Biochemist: A histidine sits among the hydrophobic side chains of a helix in our target, a transposase from Streptomycetaceae. How does the 78-residue minibinder meet it?

The target sequence is: MTITDTTQTVYDRISPELKAQLISMIREDFWPELTDDQGERGIRQVTAFLAVAASTTERMTPSLRVDLFWHALVLHTRHYAELCDTLGGFIHHTPDRGSGHSPADGRVAMLRTAEMIRSAGFDVDPEFWPVNGAADCTQSYAGCSDSPVAK

The starting binder is: SPPPSAEDLEIARDILFYFEVYYGGRENANLPRYQATRAALAEMVERESAARDLLRVMREAGYYDPWVTRWALRRLNR

Structural biologist: That is target His71, surrounded by binder Tyr18, Tyr22 and Trp67. The binder's first helix also covers target Val74, Leu75, Thr77 and Tyr80, while its fifth reaches target Met25, Phe30 and the acidic Glu28 and Asp29. All structures and binding outcomes here are computed, not measured. Each round starts from the best design so far, the reference.

Biochemist: Should Gly24Asn be avoided?

Structural biologist: Yes, predicted binding drops. Gly24, in the binder's first helix, only grazes target His92, and with asparagine the binder cannot be placed reliably. The spot may need glycine's small size or backbone freedom.

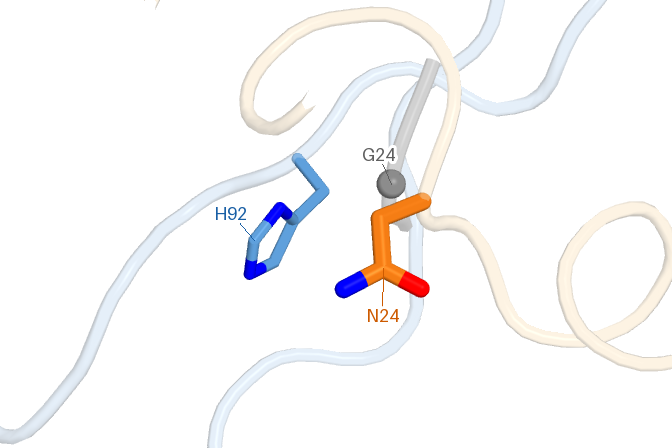
Gly24Asn beside target His92, with the old side chain gray, the new one orange and target residues blue. Only one of the repeated predictions is pictured each time, with dashes for its possible hydrogen bonds; the description keeps to bonds found in a majority of the models.

Biochemist: True or false: Asp14Val + Tyr22Phe would boost affinity.

Structural biologist: True, predicted affinity rises, and this becomes the reference. In the first helix, Asp14 rested against target Thr77; valine also reaches Leu75. Phe22 keeps tyrosine's contacts with target His71 and His93 and adds Val74. Shedding polar groups plausibly suits this hydrophobic patch, though neither change can be credited alone.

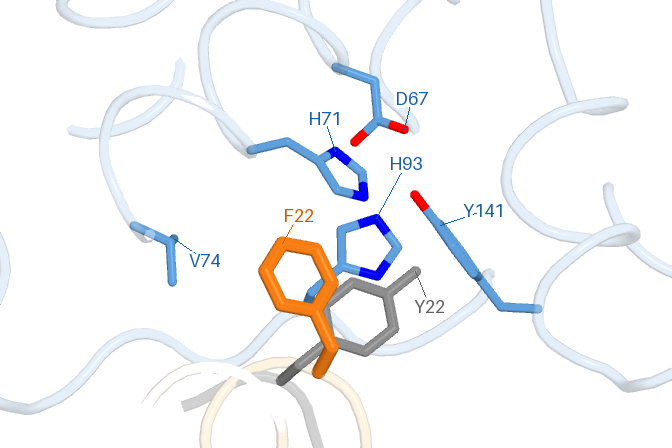
Tyr22Phe with target His71, Val74 and His93.

Biochemist: Where does Trp71Lys stand relative to the reference?

Structural biologist: Far behind in predicted binding. The fifth-helix tryptophan lies against target Met25 and Leu75. Lysine still touches both, adding a hydrogen bond to the Met25 backbone and salt bridges to target Glu28 and Asp29. However, binder Val14 loses target Leu75, and binder Phe17 loses target Ala81. Charge pairing apparently cannot replace the broad ring.

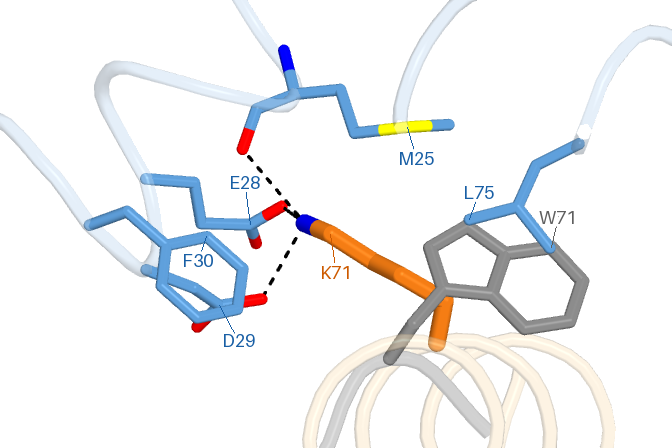
Trp71Lys with target Met25, Glu28, Asp29 and Leu75.

Biochemist: Your verdict on Glu10Val: a help, a hindrance or neither?

Structural biologist: Neither, really, as modelled. Binder Glu10 forms a salt bridge with target Arg78, while valine makes no lasting contact. That bridge seems dispensable, and the reference stays.

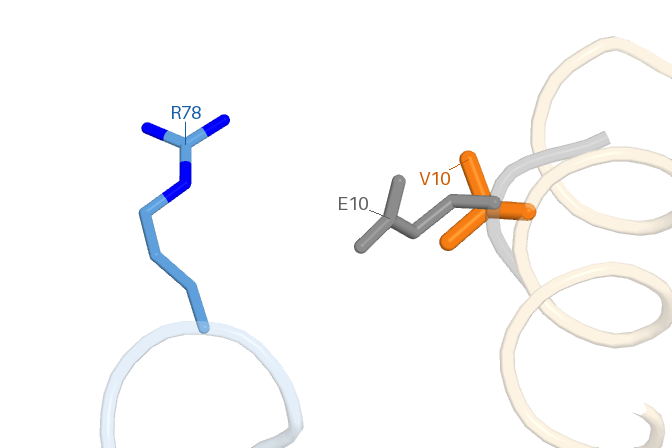
Glu10Val near target Arg78.

Biochemist: Should we steer clear of Arg74His?

Structural biologist: Not necessarily; it is predicted to be neutral. In the fifth helix, Arg74 forms a salt bridge with target Asp29 and a hydrogen bond to the Glu28 backbone. Histidine leans on Glu28 and hydrogen-bonds to Asp29, which may compensate. Arginine is retained.

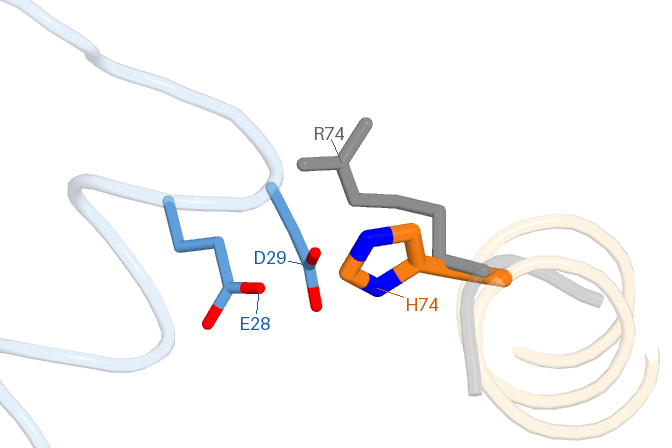
Arg74His beside target Glu28 and Asp29.

Biochemist: True or false: Trp67Ile would strengthen binding.

Structural biologist: True, the predicted gain is large, making this the new reference. The fifth-helix tryptophan touched target Phe30, Leu68, His71 and Tyr141. Isoleucine keeps just Phe30 and His71, while binder Phe22 gains target Trp70. Perhaps a more compact hydrophobic side chain lets its neighbours settle better.

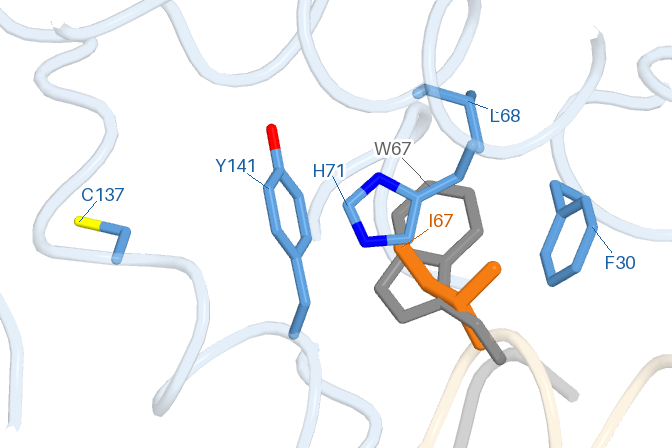
Trp67Ile among target Phe30, Leu68, His71 and Tyr141.

Biochemist: Where does Arg26Asp + Asn28Ser stand?

Structural biologist: Level with the reference in predicted binding, so neither second-helix change is kept. Binder Arg26 hydrogen-bonds to the backbone of target Thr57 but lies against the like-charged target Arg59. Aspartate merely brushes target Thr94, and binder Glu27 loses its salt bridge to Arg59. Binder position 28 has no stable contact either way.

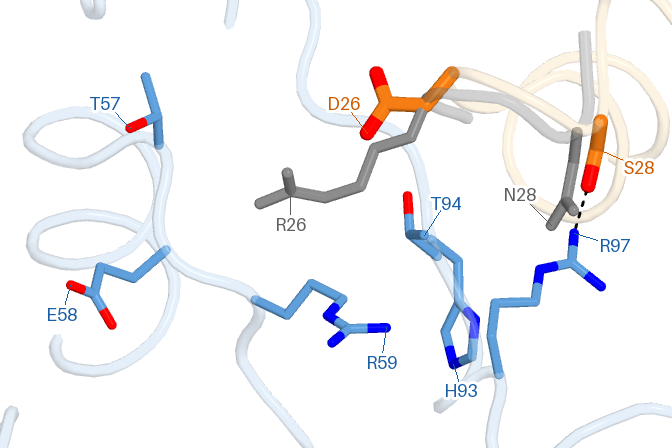
Arg26Asp + Asn28Ser with target Thr57, Arg59 and Thr94.

Biochemist: Is Glu10Leu + Tyr18Phe a help, a hindrance or neither?

Structural biologist: Neither, by prediction, and the reference holds. Leucine gives up a faint contact with target Arg78. In the first helix, Phe18 stays against target His71 without tyrosine's hydrogen bond, and trades target Leu75 for Val74. Binder Asp65 now bonds to His71 and binder Ile67 reaches target Leu68, but contacts with target Trp70 and Arg59 go. These shifts may cancel.

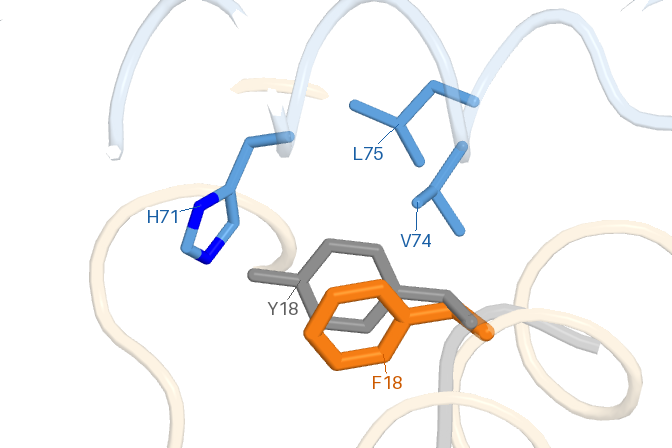
Tyr18Phe with target His71, Val74 and Leu75.

Biochemist: Should Arg26Lys be avoided?

Structural biologist: Not necessarily; computed binding is about the same. Lysine keeps the charge but loses arginine's contacts with target Thr57 and Arg59. Together with the aspartate variant, this suggests the position contributes little overall. Arg26 stays.

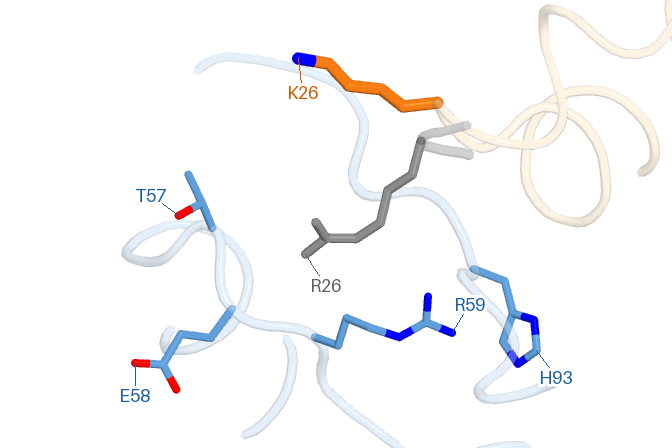
Arg26Lys near target Thr57 and Arg59.

Biochemist: True or false: Arg75Leu would raise affinity.

Structural biologist: False; predicted affinity goes down. Arg75, on the binder's fifth helix, forms a salt bridge with target Asp29, whereas leucine finds no steady partner. This charge pair appears to matter.

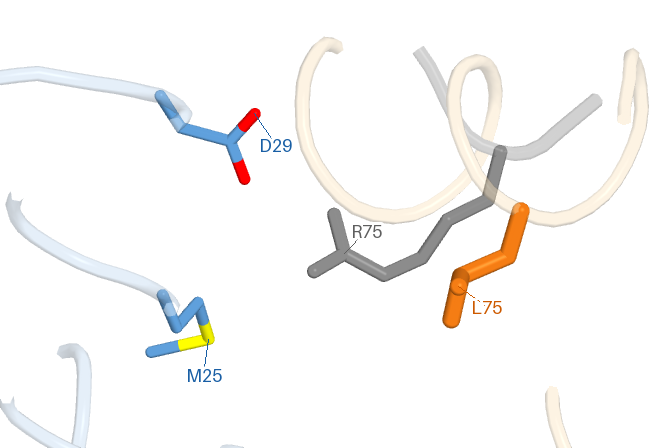
Arg75Leu with target Met25 and Asp29.

Biochemist: How does Tyr64Asp compare with the reference?

Structural biologist: Level in modelled binding, and it is not adopted. This binder loop tyrosine only skims target Ala142, and aspartate makes no persistent contact, so there is probably little to lose.

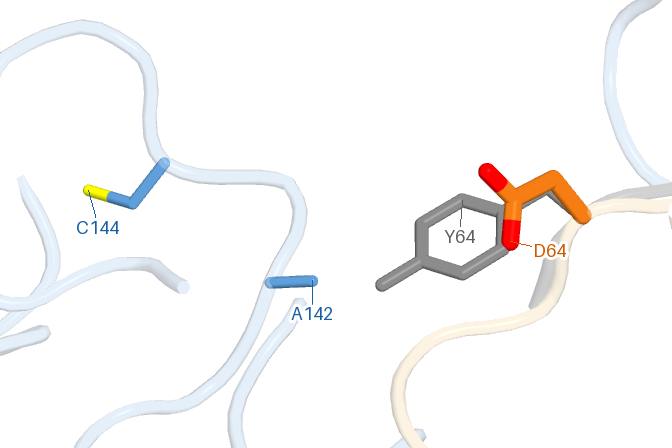
Tyr64Asp near target Ala142 and Cys144.

Biochemist: What is your verdict on Arg70Ile?

Structural biologist: Neither help nor hindrance is predicted. Both side chains sit against target Phe30 from the fifth helix. Arginine's hydrogen bond to the backbone of target Asp29 disappears, as does binder Arg26's packing against target Arg59, seemingly at little cost. The reference is unchanged.

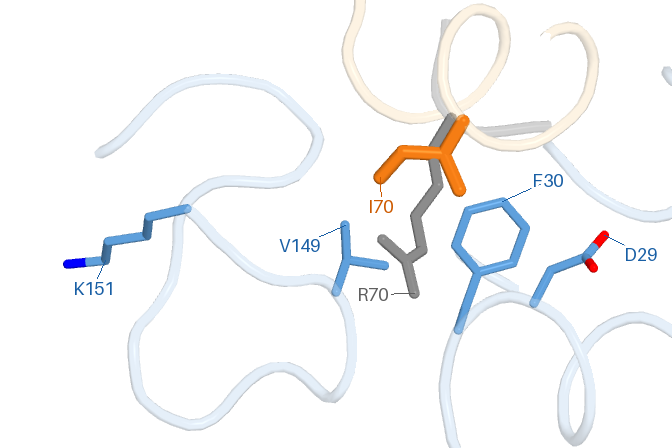
Arg70Ile beside target Asp29 and Phe30.

Biochemist: Is Val14Ala + Arg75Lys something to avoid?

Structural biologist: Yes, predicted binding falls sharply. Alanine loses valine's contact with target Leu75 and scarcely reaches Thr77. Lysine, though positive, does not maintain the salt bridge to target Asp29. Either loss could contribute, and this round cannot separate them.

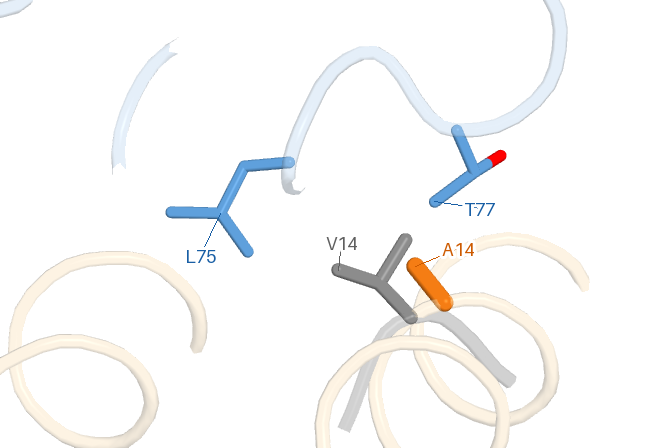
Val14Ala with target Leu75 and Thr77.

Biochemist: True or false: Val14Glu would improve affinity.

Structural biologist: False; computed affinity is much lower. Glutamate keeps target Thr77 but loses Leu75. Binder Phe17 also loses target Ala81, and binder Arg26 its bond to target Thr57. A long, charged side chain probably fits this largely nonpolar spot poorly.

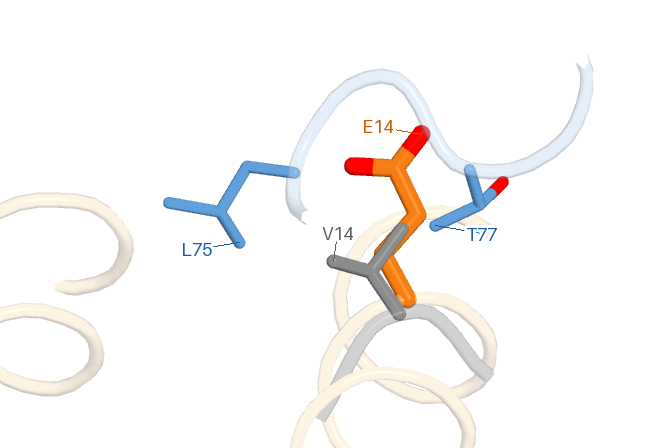
Val14Glu beside target Leu75 and Thr77.

Biochemist: And where does Val14Leu stand?

Structural biologist: Far behind the reference in the predictions. Leucine also touches target Thr77 without Leu75. Binder Phe17 comes away from target Tyr80 and Ala81, and binder Tyr18 loses its hydrogen bond to target His71, although binder Asp65 and Ile67 gain contacts. Hydrophobicity alone seems insufficient; valine's short, branched shape may be what seats this helix.

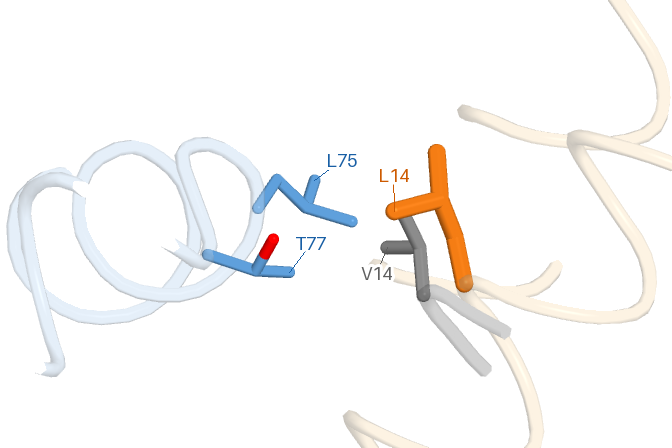
Val14Leu with target Leu75 and Thr77.

Biochemist: Would Phe17Leu help, hinder or do neither?

Structural biologist: It is predicted to hinder greatly. From the first helix, Phe17 spans target Val74, Thr77, Tyr80, Ala81 and Phe90. Leucine retains only Thr77 and Phe90, suggesting that this broad, partly aromatic surface needs a ring to cover it.

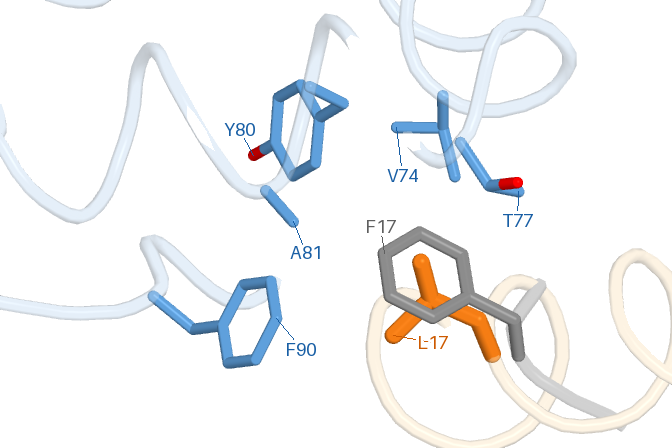
Phe17Leu among target Val74, Thr77, Tyr80, Ala81 and Phe90.

Biochemist: Should Phe22His be avoided?

Structural biologist: Yes, modelled binding drops steeply. Phenylalanine nestles against target Trp70, His71 and Val74. Histidine hydrogen-bonds to His71 but leaves the others, so a polar bond appears a poor exchange for nonpolar packing here.

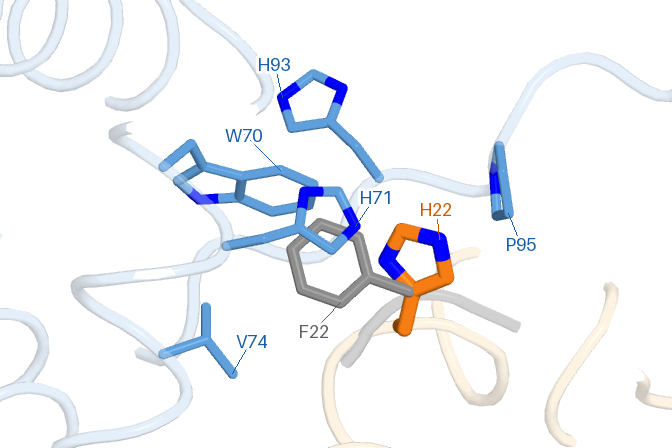
Phe22His with target Trp70, His71 and Val74.

Biochemist: True or false: Tyr18Ala would boost affinity.

Structural biologist: True, predicted affinity goes up, and the change is kept. Tyrosine hydrogen-bonded to target His71 and lay against it and Leu75; alanine just grazes target Val74. Binder Asp65 now bonds to His71 and binder Ile67 gains target Leu68, while binder Phe17 and Arg26 lose packing against target Ala81 and Arg59, respectively. Less crowding is possible, but the same gains accompany the neutral Glu10Leu + Tyr18Phe, so the contacts do not fully explain this.

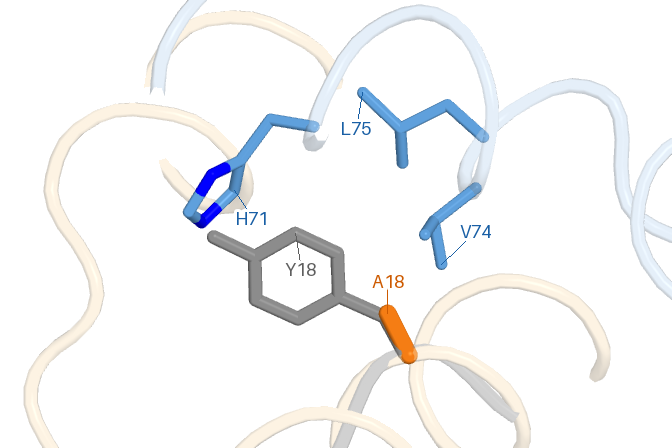
Tyr18Ala with target His71, Val74 and Leu75.

Biochemist: Which design is best overall?

Structural biologist: The one carrying Asp14Val + Tyr18Ala + Tyr22Phe + Trp67Ile. It is predicted to bind far better than the start, with a confidently modelled interface.

Its sequence is: SPPPSAEDLEIARVILFAFEVFYGGRENANLPRYQATRAALAEMVERESAARDLLRVMREAGYYDPIVTRWALRRLNR

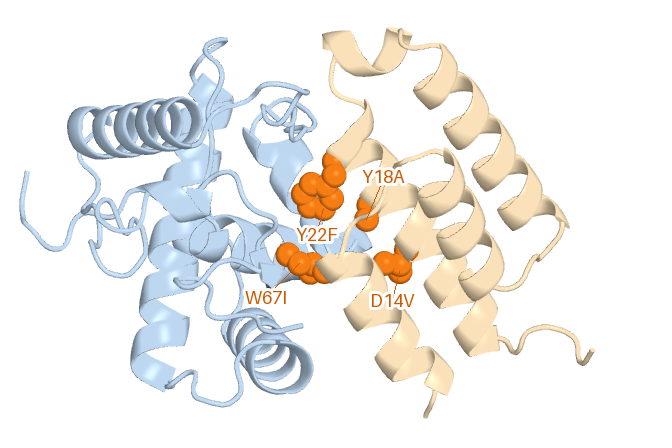
The whole final complex, with the target pale blue, the binder pale orange and side chains that differ from the start as orange spheres.

Biochemist: So what does this target want from a binder?

Structural biologist: The predictions favor a closely fitted hydrophobic core. On the binder's first helix, that means valine at 14 against target Leu75 and Thr77, phenylalanine at 17 across target Tyr80 and Phe90, a small alanine at 18, and phenylalanine at 22 beside target Trp70 and His71. On the fifth helix, they favor compact isoleucine at 67 against target Phe30, tryptophan at 71 over target Met25 and Leu75, and arginine at 75 paired with target Asp29. Binder Glu20 and Val21 add backbone hydrogen bonds with target His92 and His93, and binder Asp65 bonds to target His71, though no round varies these residues.

Binder positions 10, 26, 28, 64, 70 and 74 tolerate the changes tried. The predictions argue against asparagine in place of Gly24, a longer or charged side chain at 14, leucine at 17 or 75, and trading the nonpolar rings at 22 and 71 for hydrogen bonds or salt bridges.